Fitting a helical minibinder to the proline-rich loops of a DUF3088 protein

The site posed the problem of gripping a surface made mostly of loops and rich in proline. Proline has no backbone NH to donate to a hydrogen bond, but its ring offers a small, rigid, nonpolar face. Here those rings lay among leucines and phenylalanines, with an arginine and an aspartate providing charge. The target was a DUF3088 domain-containing protein from the PVC group of bacteria.

Target sequence: MAARDQLFLLPPLFPDPRAGLGPYHCPECLQVEGLLAAFPFLRDRVEVRYVDFPRPRADVVALIGTENQSCPVLVFAGEPPAGFAAAGRAPSGRSFASGYAAIAAAFAAAHGTSLPHP

Starting binder sequence: SLVALYNMYYKLLMKLLKAVLELKRRRNEAAREGDEEEAEELEEEIRAKERIMRIIFKIMIAIEEAYMAQQ

Structure prediction before any mutation:
């Protein structure tokens, strides 16, 4: 079976000892959750994976290295979609889209979903 | 290891956080229903758990600093 692109998110409820009691969410992760809610078929196209807030985020690091472990991040199974120009490249050779705007653009190019309004 | 100890405290912190959120929802509901005694009991429970969470914050920061000192 062909591997799916992997979407890494922080859960919408986490503590941060240095920030205070919280709880917190990552705003960009919540924006990506919004796309998943608006286009539910995306959950059949990508593997959604939740990672704990503290670093290192081992499952992300294993794919794209410590310098690229910020969430949300979409790690492509293969080449980035045609028409998507904002992919990062990890030392492992894996391509990824980091942050809500890049992920939304990658989804639009690969899956025909909507773009962020300018 | 320091990493394992940190992760143990993180899991405990997550459990407390979820418990505090549930208590806050129940406190707000009790207040809306005019049950001031129940709301005050829940508020005390919230405060107690938040005190524990602040202690855990200090422990986790100390573990992190010890780890960073080792590299």

The structures and binding effects described here were all computed, so they are plausible estimates and not measurements.

The 71-residue binder began with two helices against the target. On the first, Y6 and Y10 lay against target P54, with Y10 also reaching target P15 and D52. Binder L13, M14 and L17 gathered around target P15, and binder L17 and L21 met target L13 and P23. On the second helix, E50, M53, R54 and F57 surrounded target L21, while F57, M60 and I61 covered target P17. Binder E64 and E65 formed salt bridges with target R18. Each mutant was made from the best design so far and compared with it, and mutations always refer to binder positions.

F57W appeared, in the prediction, to impair binding severely. The phenylalanine on the second helix had rested against target P17, G20 and L21. With tryptophan, the binder could not be placed reliably, so no new contacts could be read. The larger ring may not have fitted among these residues. The starting design was retained.

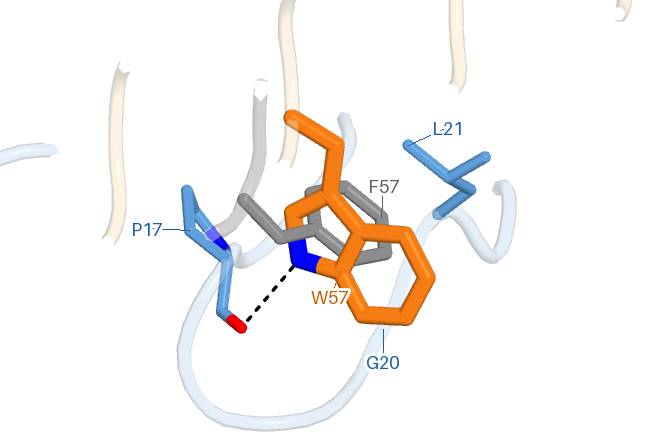
F57W beside target P17, G20 and L21, with the old side chain in gray, the new one in orange and target residues in blue. Dashes in these pictures mark polar contacts in a single prediction; the text follows the consensus of the predictions, so the two can differ.

Compared with the starting design, the binder carrying E65A showed a loss of predicted affinity. The glutamate, late in the second helix, had paired with target R18, whereas alanine made no lasting contact. Removing a negative charge beside the arginine was the likely cost, even with binder E64 still present. The glutamate stayed.

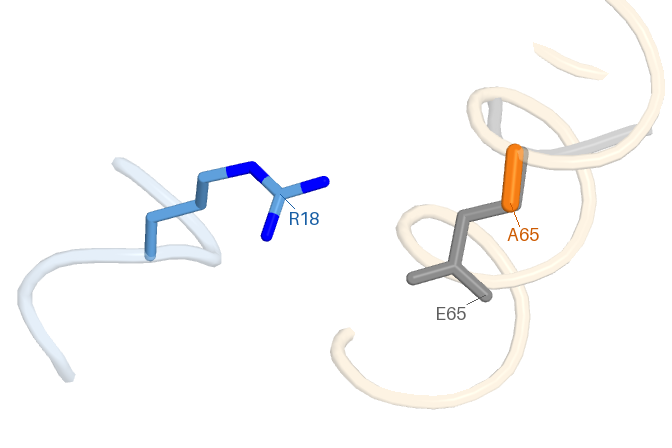
E65A shown with target R18.

The predicted effect of L17A on binding was favorable. This first-helix leucine had touched target L13, F14, P15 and P23, and alanine kept only P23. However, binder L13 now reached target P17, and binder M14 reached target F14. The leucine may have propped the helix away from the loop despite its broad contact. This mutant became the best design so far.

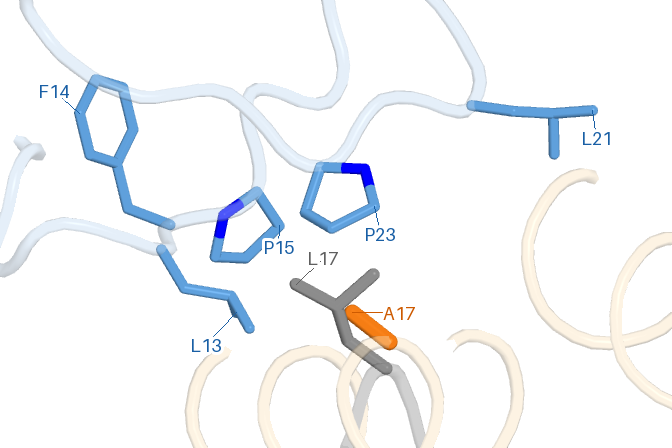
L17A among target L13, F14, P15, L21 and P23.

A31R left the design an equally good binder by prediction. Neither alanine nor arginine at this first-helix position held any contact with the target, so the added charge presumably had no partner. It was not kept.

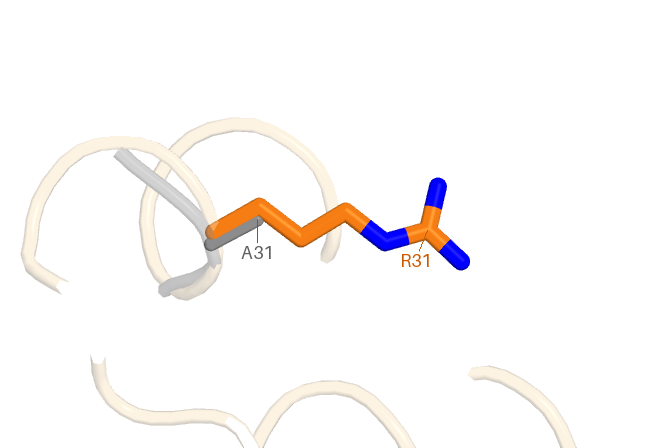
A31R, with no target residue near enough to draw.

M14L and E65D together appeared to improve modelled binding. On the first helix, methionine had met target F14 and P15, while leucine met only P15. On the second, E65 had by now been only grazing target R18, and the shorter aspartate formed a salt bridge with it. The restored pairing was a plausible source of the gain, but the mutations were not tested separately. Both were carried forward.

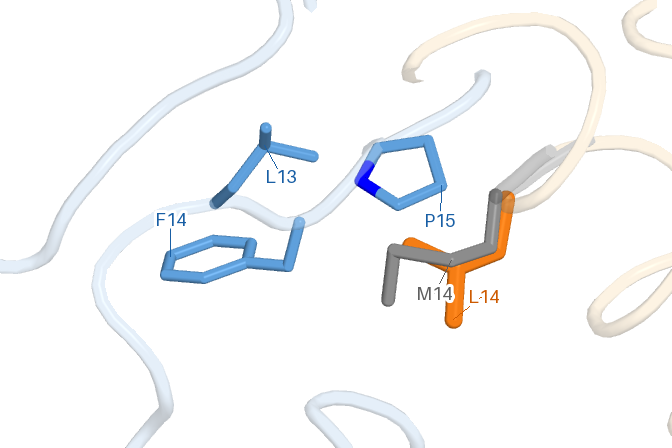
M14L beside target L13, F14 and P15.

Against the best design so far, the mutant carrying K24R, E64D and A66E showed essentially no change in predicted affinity. On the first helix, arginine added a hydrogen bond to the backbone of target G22, where lysine had made no steady contact. On the second, aspartate preserved the salt bridge from position 64 to target R18, and position 66 stayed out of contact. The extra hydrogen bond brought no evident net benefit, and the set was dropped.

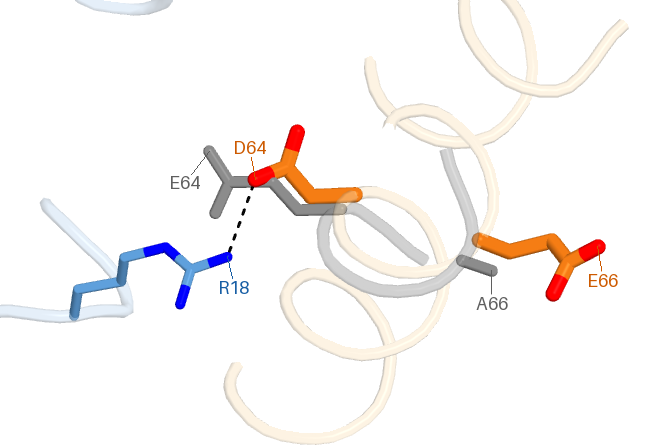
E64D and A66E shown with target R18.

For I52E, the computed effect on binding was negligible. Although this second-helix position adjoined the interface residue M53, neither isoleucine nor glutamate engaged the target, which probably explained the tolerance for a charge. Isoleucine was retained.

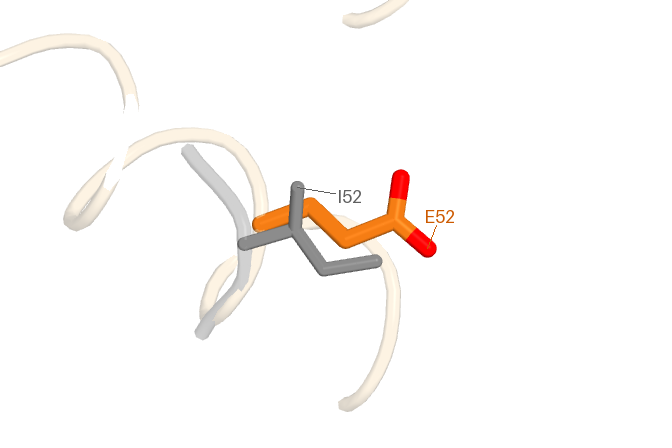
I52E, with no target residue close enough to show.

A17G left the design a weaker binder in the model. Alanine had rested on target P23, which glycine scarcely touched, and a new hydrogen bond from binder Y10 to the backbone of target F53 did not compensate. Glycine lacks the methyl group and also tends to destabilize helices. Since alanine had outperformed leucine too, the position seemed to suit a small side chain better than a large one or none. Alanine stayed.

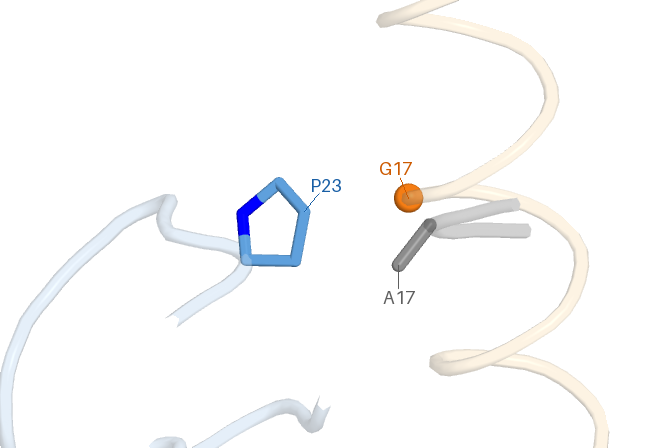
A17G beside target P23.

R47E appeared to have no effect on predicted binding. It reversed a charge on the second helix, but neither side chain held a contact with the target. The mutation was set aside.

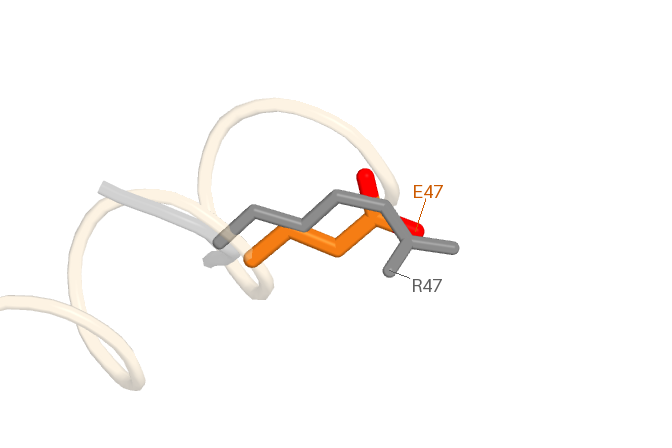
R47E, with no target residue within drawing range.

Relative to the best design so far, the binder carrying L13A showed a gain in predicted affinity. This first-helix leucine had touched target P15 and P17, and alanine kept only P15. Around it, binder L14 gained target L13, while binder F57 gave up target G20 and reached P15. As at position 17, removing bulk seemed to let neighboring side chains settle against the loop. L13A was carried forward.

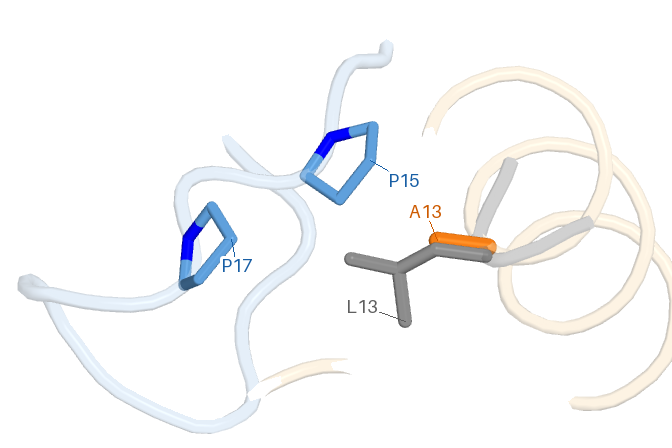
L13A beside target P15 and P17.

R47E was tried again on this updated design, and its computed effect was null. The second-helix position still made no steady contact with either charge, so arginine remained.

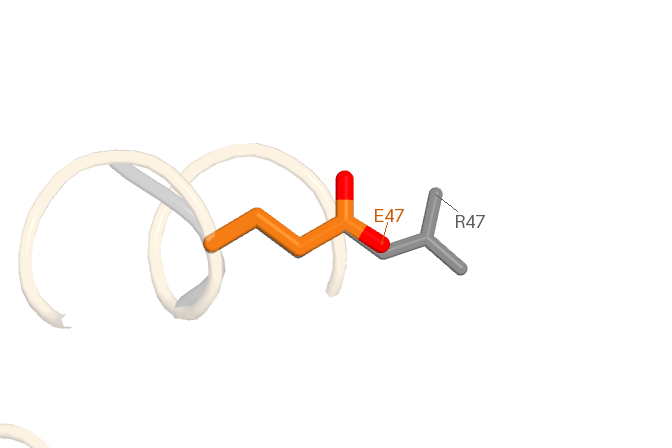
R47E in the updated design, with no target residue near enough to draw.

A13Y left the design a far weaker binder by prediction. Tyrosine kept the alanine's contact with target P15, added P23 and hydrogen-bonded to the backbone of target L21. Yet binder Y10 lost target F53, and binder L14 lost target L13 and P15. The ring probably made its own contacts by pushing the first helix out of place, consistent with alanine also having beaten leucine here. The mutation was rejected.

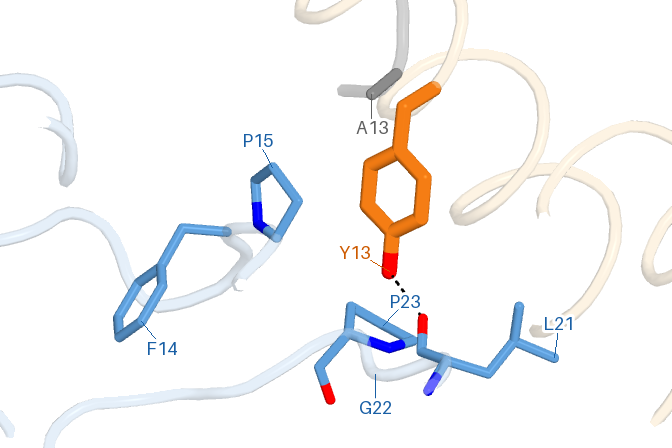
A13Y among target F14, P15, L21, G22 and P23.

K24R with R54E appeared to leave modelled binding unchanged. Arginine at position 24 again donated a hydrogen bond to the backbone of target G22. On the second helix, glutamate lay against target L21 as R54 had, suggesting that this contact relied on the carbon stem common to both side chains. Neither mutation was adopted.

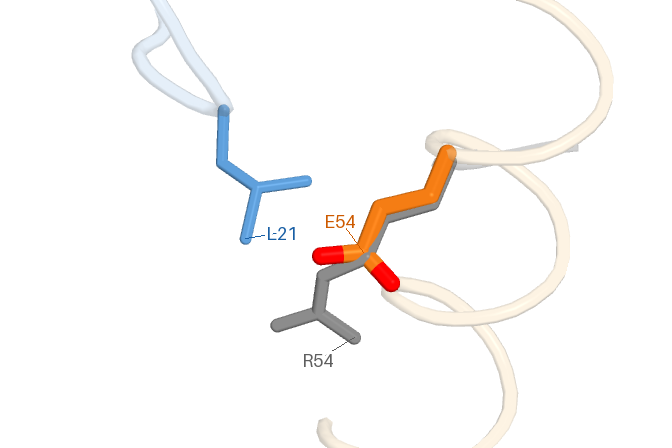
R54E beside target L21.

Compared with the best design so far, the Y10V mutant showed a large loss of predicted affinity. From the first helix, tyrosine had spanned target P15, D52, F53 and P54, while valine reached only P15. Binder L21 also lost its contact with target L13. Aromatic rings sit well against prolines, and this one linked two separate stretches of the target, which a short branched side chain apparently could not do. Tyrosine was kept.

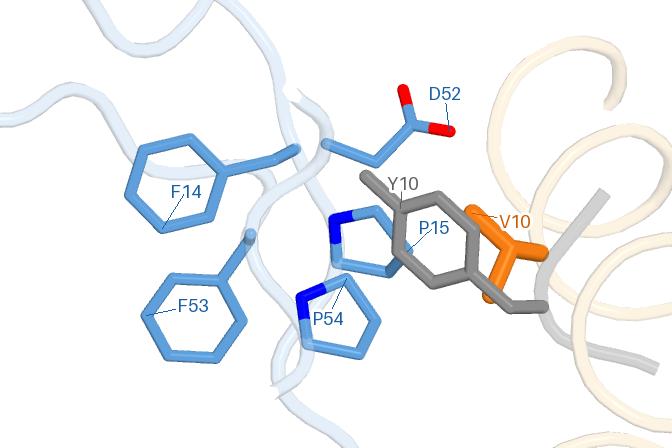
Y10V among target F14, P15, D52, F53 and P54.

The combined effect of L21A, I56L and E64D on predicted binding was favorable. Binder L21, on the first helix, had touched target L13 and P23, whereas alanine only brushed L13. On the second helix, position 56 remained out of contact and position 64 kept its salt bridge to target R18. Elsewhere, binder V3 gained target P56, while binder A17 lost target P23 and binder K18 lost target L13. The first helix may have shifted to engage nearer its start, but no single mutation could be credited. All three were carried forward.

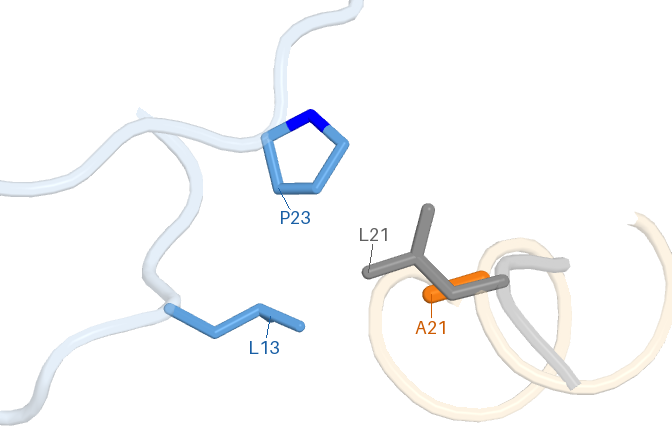
L21A beside target L13 and P23.

K24R, R54E and M68Q together left the design an equally good binder in the model. Binder R24 again bonded to the backbone of target G22, and binder E54 kept the contact with target L21. Position 68, near the end of the second helix, touched the target with neither side chain. Binder A17 gained a contact with target P15, but the added contacts did not translate into an advantage, and the set was dropped.

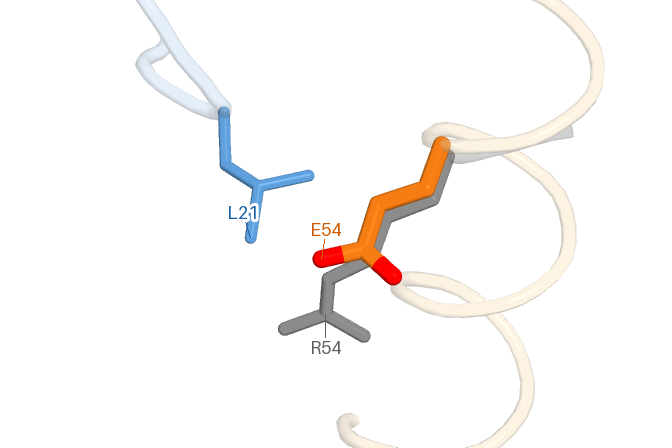
R54E shown with target L21.

D65W appeared to impair predicted binding. Aspartate had formed a salt bridge with target R18, which tryptophan hardly touched, and binder V3 lost target P56. An aromatic ring can stack against arginine, but that was not evident here. As with E65A, the loss suggested that this position needed a negative charge. Aspartate stayed.

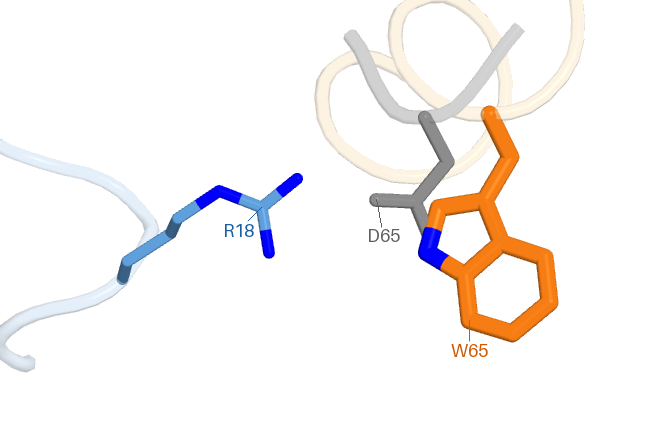
D65W beside target R18.

Against the best design so far, the binder carrying R54E alone showed no appreciable change in predicted affinity. Both side chains lay against target L21, supporting the inference that the sign of the charge mattered little there. Arginine was retained.

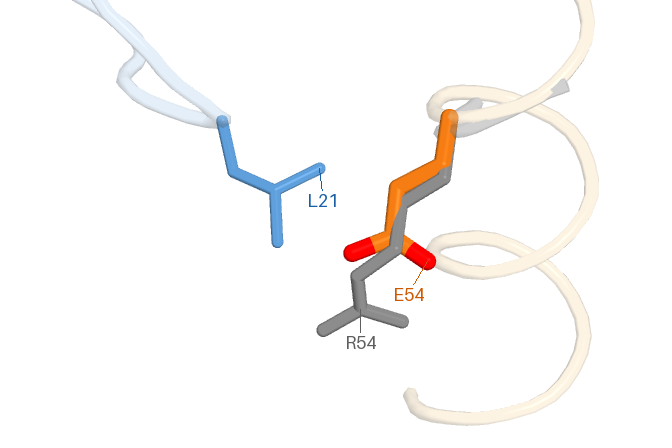
The single mutation R54E beside target L21.

The best design overall carried L13A, M14L, L17A, L21A, I56L, E64D and E65D. It was predicted to bind far better than the starting design, and its interface was modelled with confidence.

Final binder sequence: SLVALYNMYYKLALKLAKAVAELKRRRNEAAREGDEEEAEELEEEIRAKERIMRILFKIMIAIDDAYMAQQ

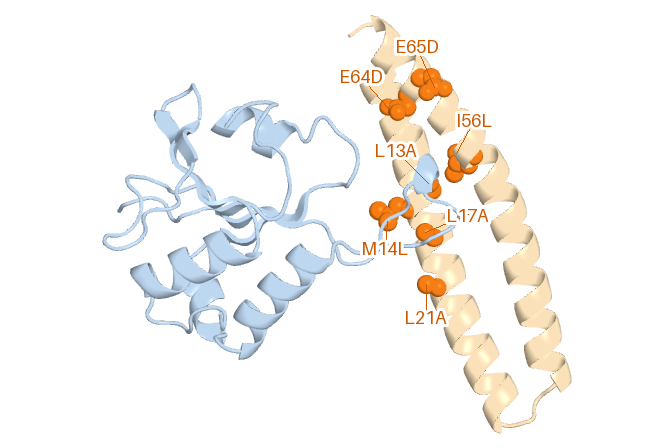
The final complex, with the target in pale blue, the binder in pale orange and the side chains that differ from the start as orange spheres.

The predictions favored a binder that covered the target's prolines without crowding them. On the first helix, that meant the aromatic reach of Y10 across target P15, D52, F53 and P54, supported by binder V3 on target P56, Y6 on P54 and L14 on P15. Binder positions 13 and 17 did best with alanine. Alanine at 21 also belonged to the best design, though it was tested only alongside other mutations.

On the second helix, the predictions favored phenylalanine at 57, against target P15, P17 and L21. Binder M60 and I61 covered target P17, and binder E50, M53 and R54 flanked target L21, though of these only position 54 was varied, and it accepted either charge. Target R18 was met by acidic residues at binder 64 and 65, with direct evidence for the charge at 65. The changes to avoid were bulk at binder 13 or 17, glycine at 17, valine at 10, tryptophan at 57 and loss of the acid at 65. Mutations away from the interface, and the added hydrogen bond to target G22, offered no predicted gain.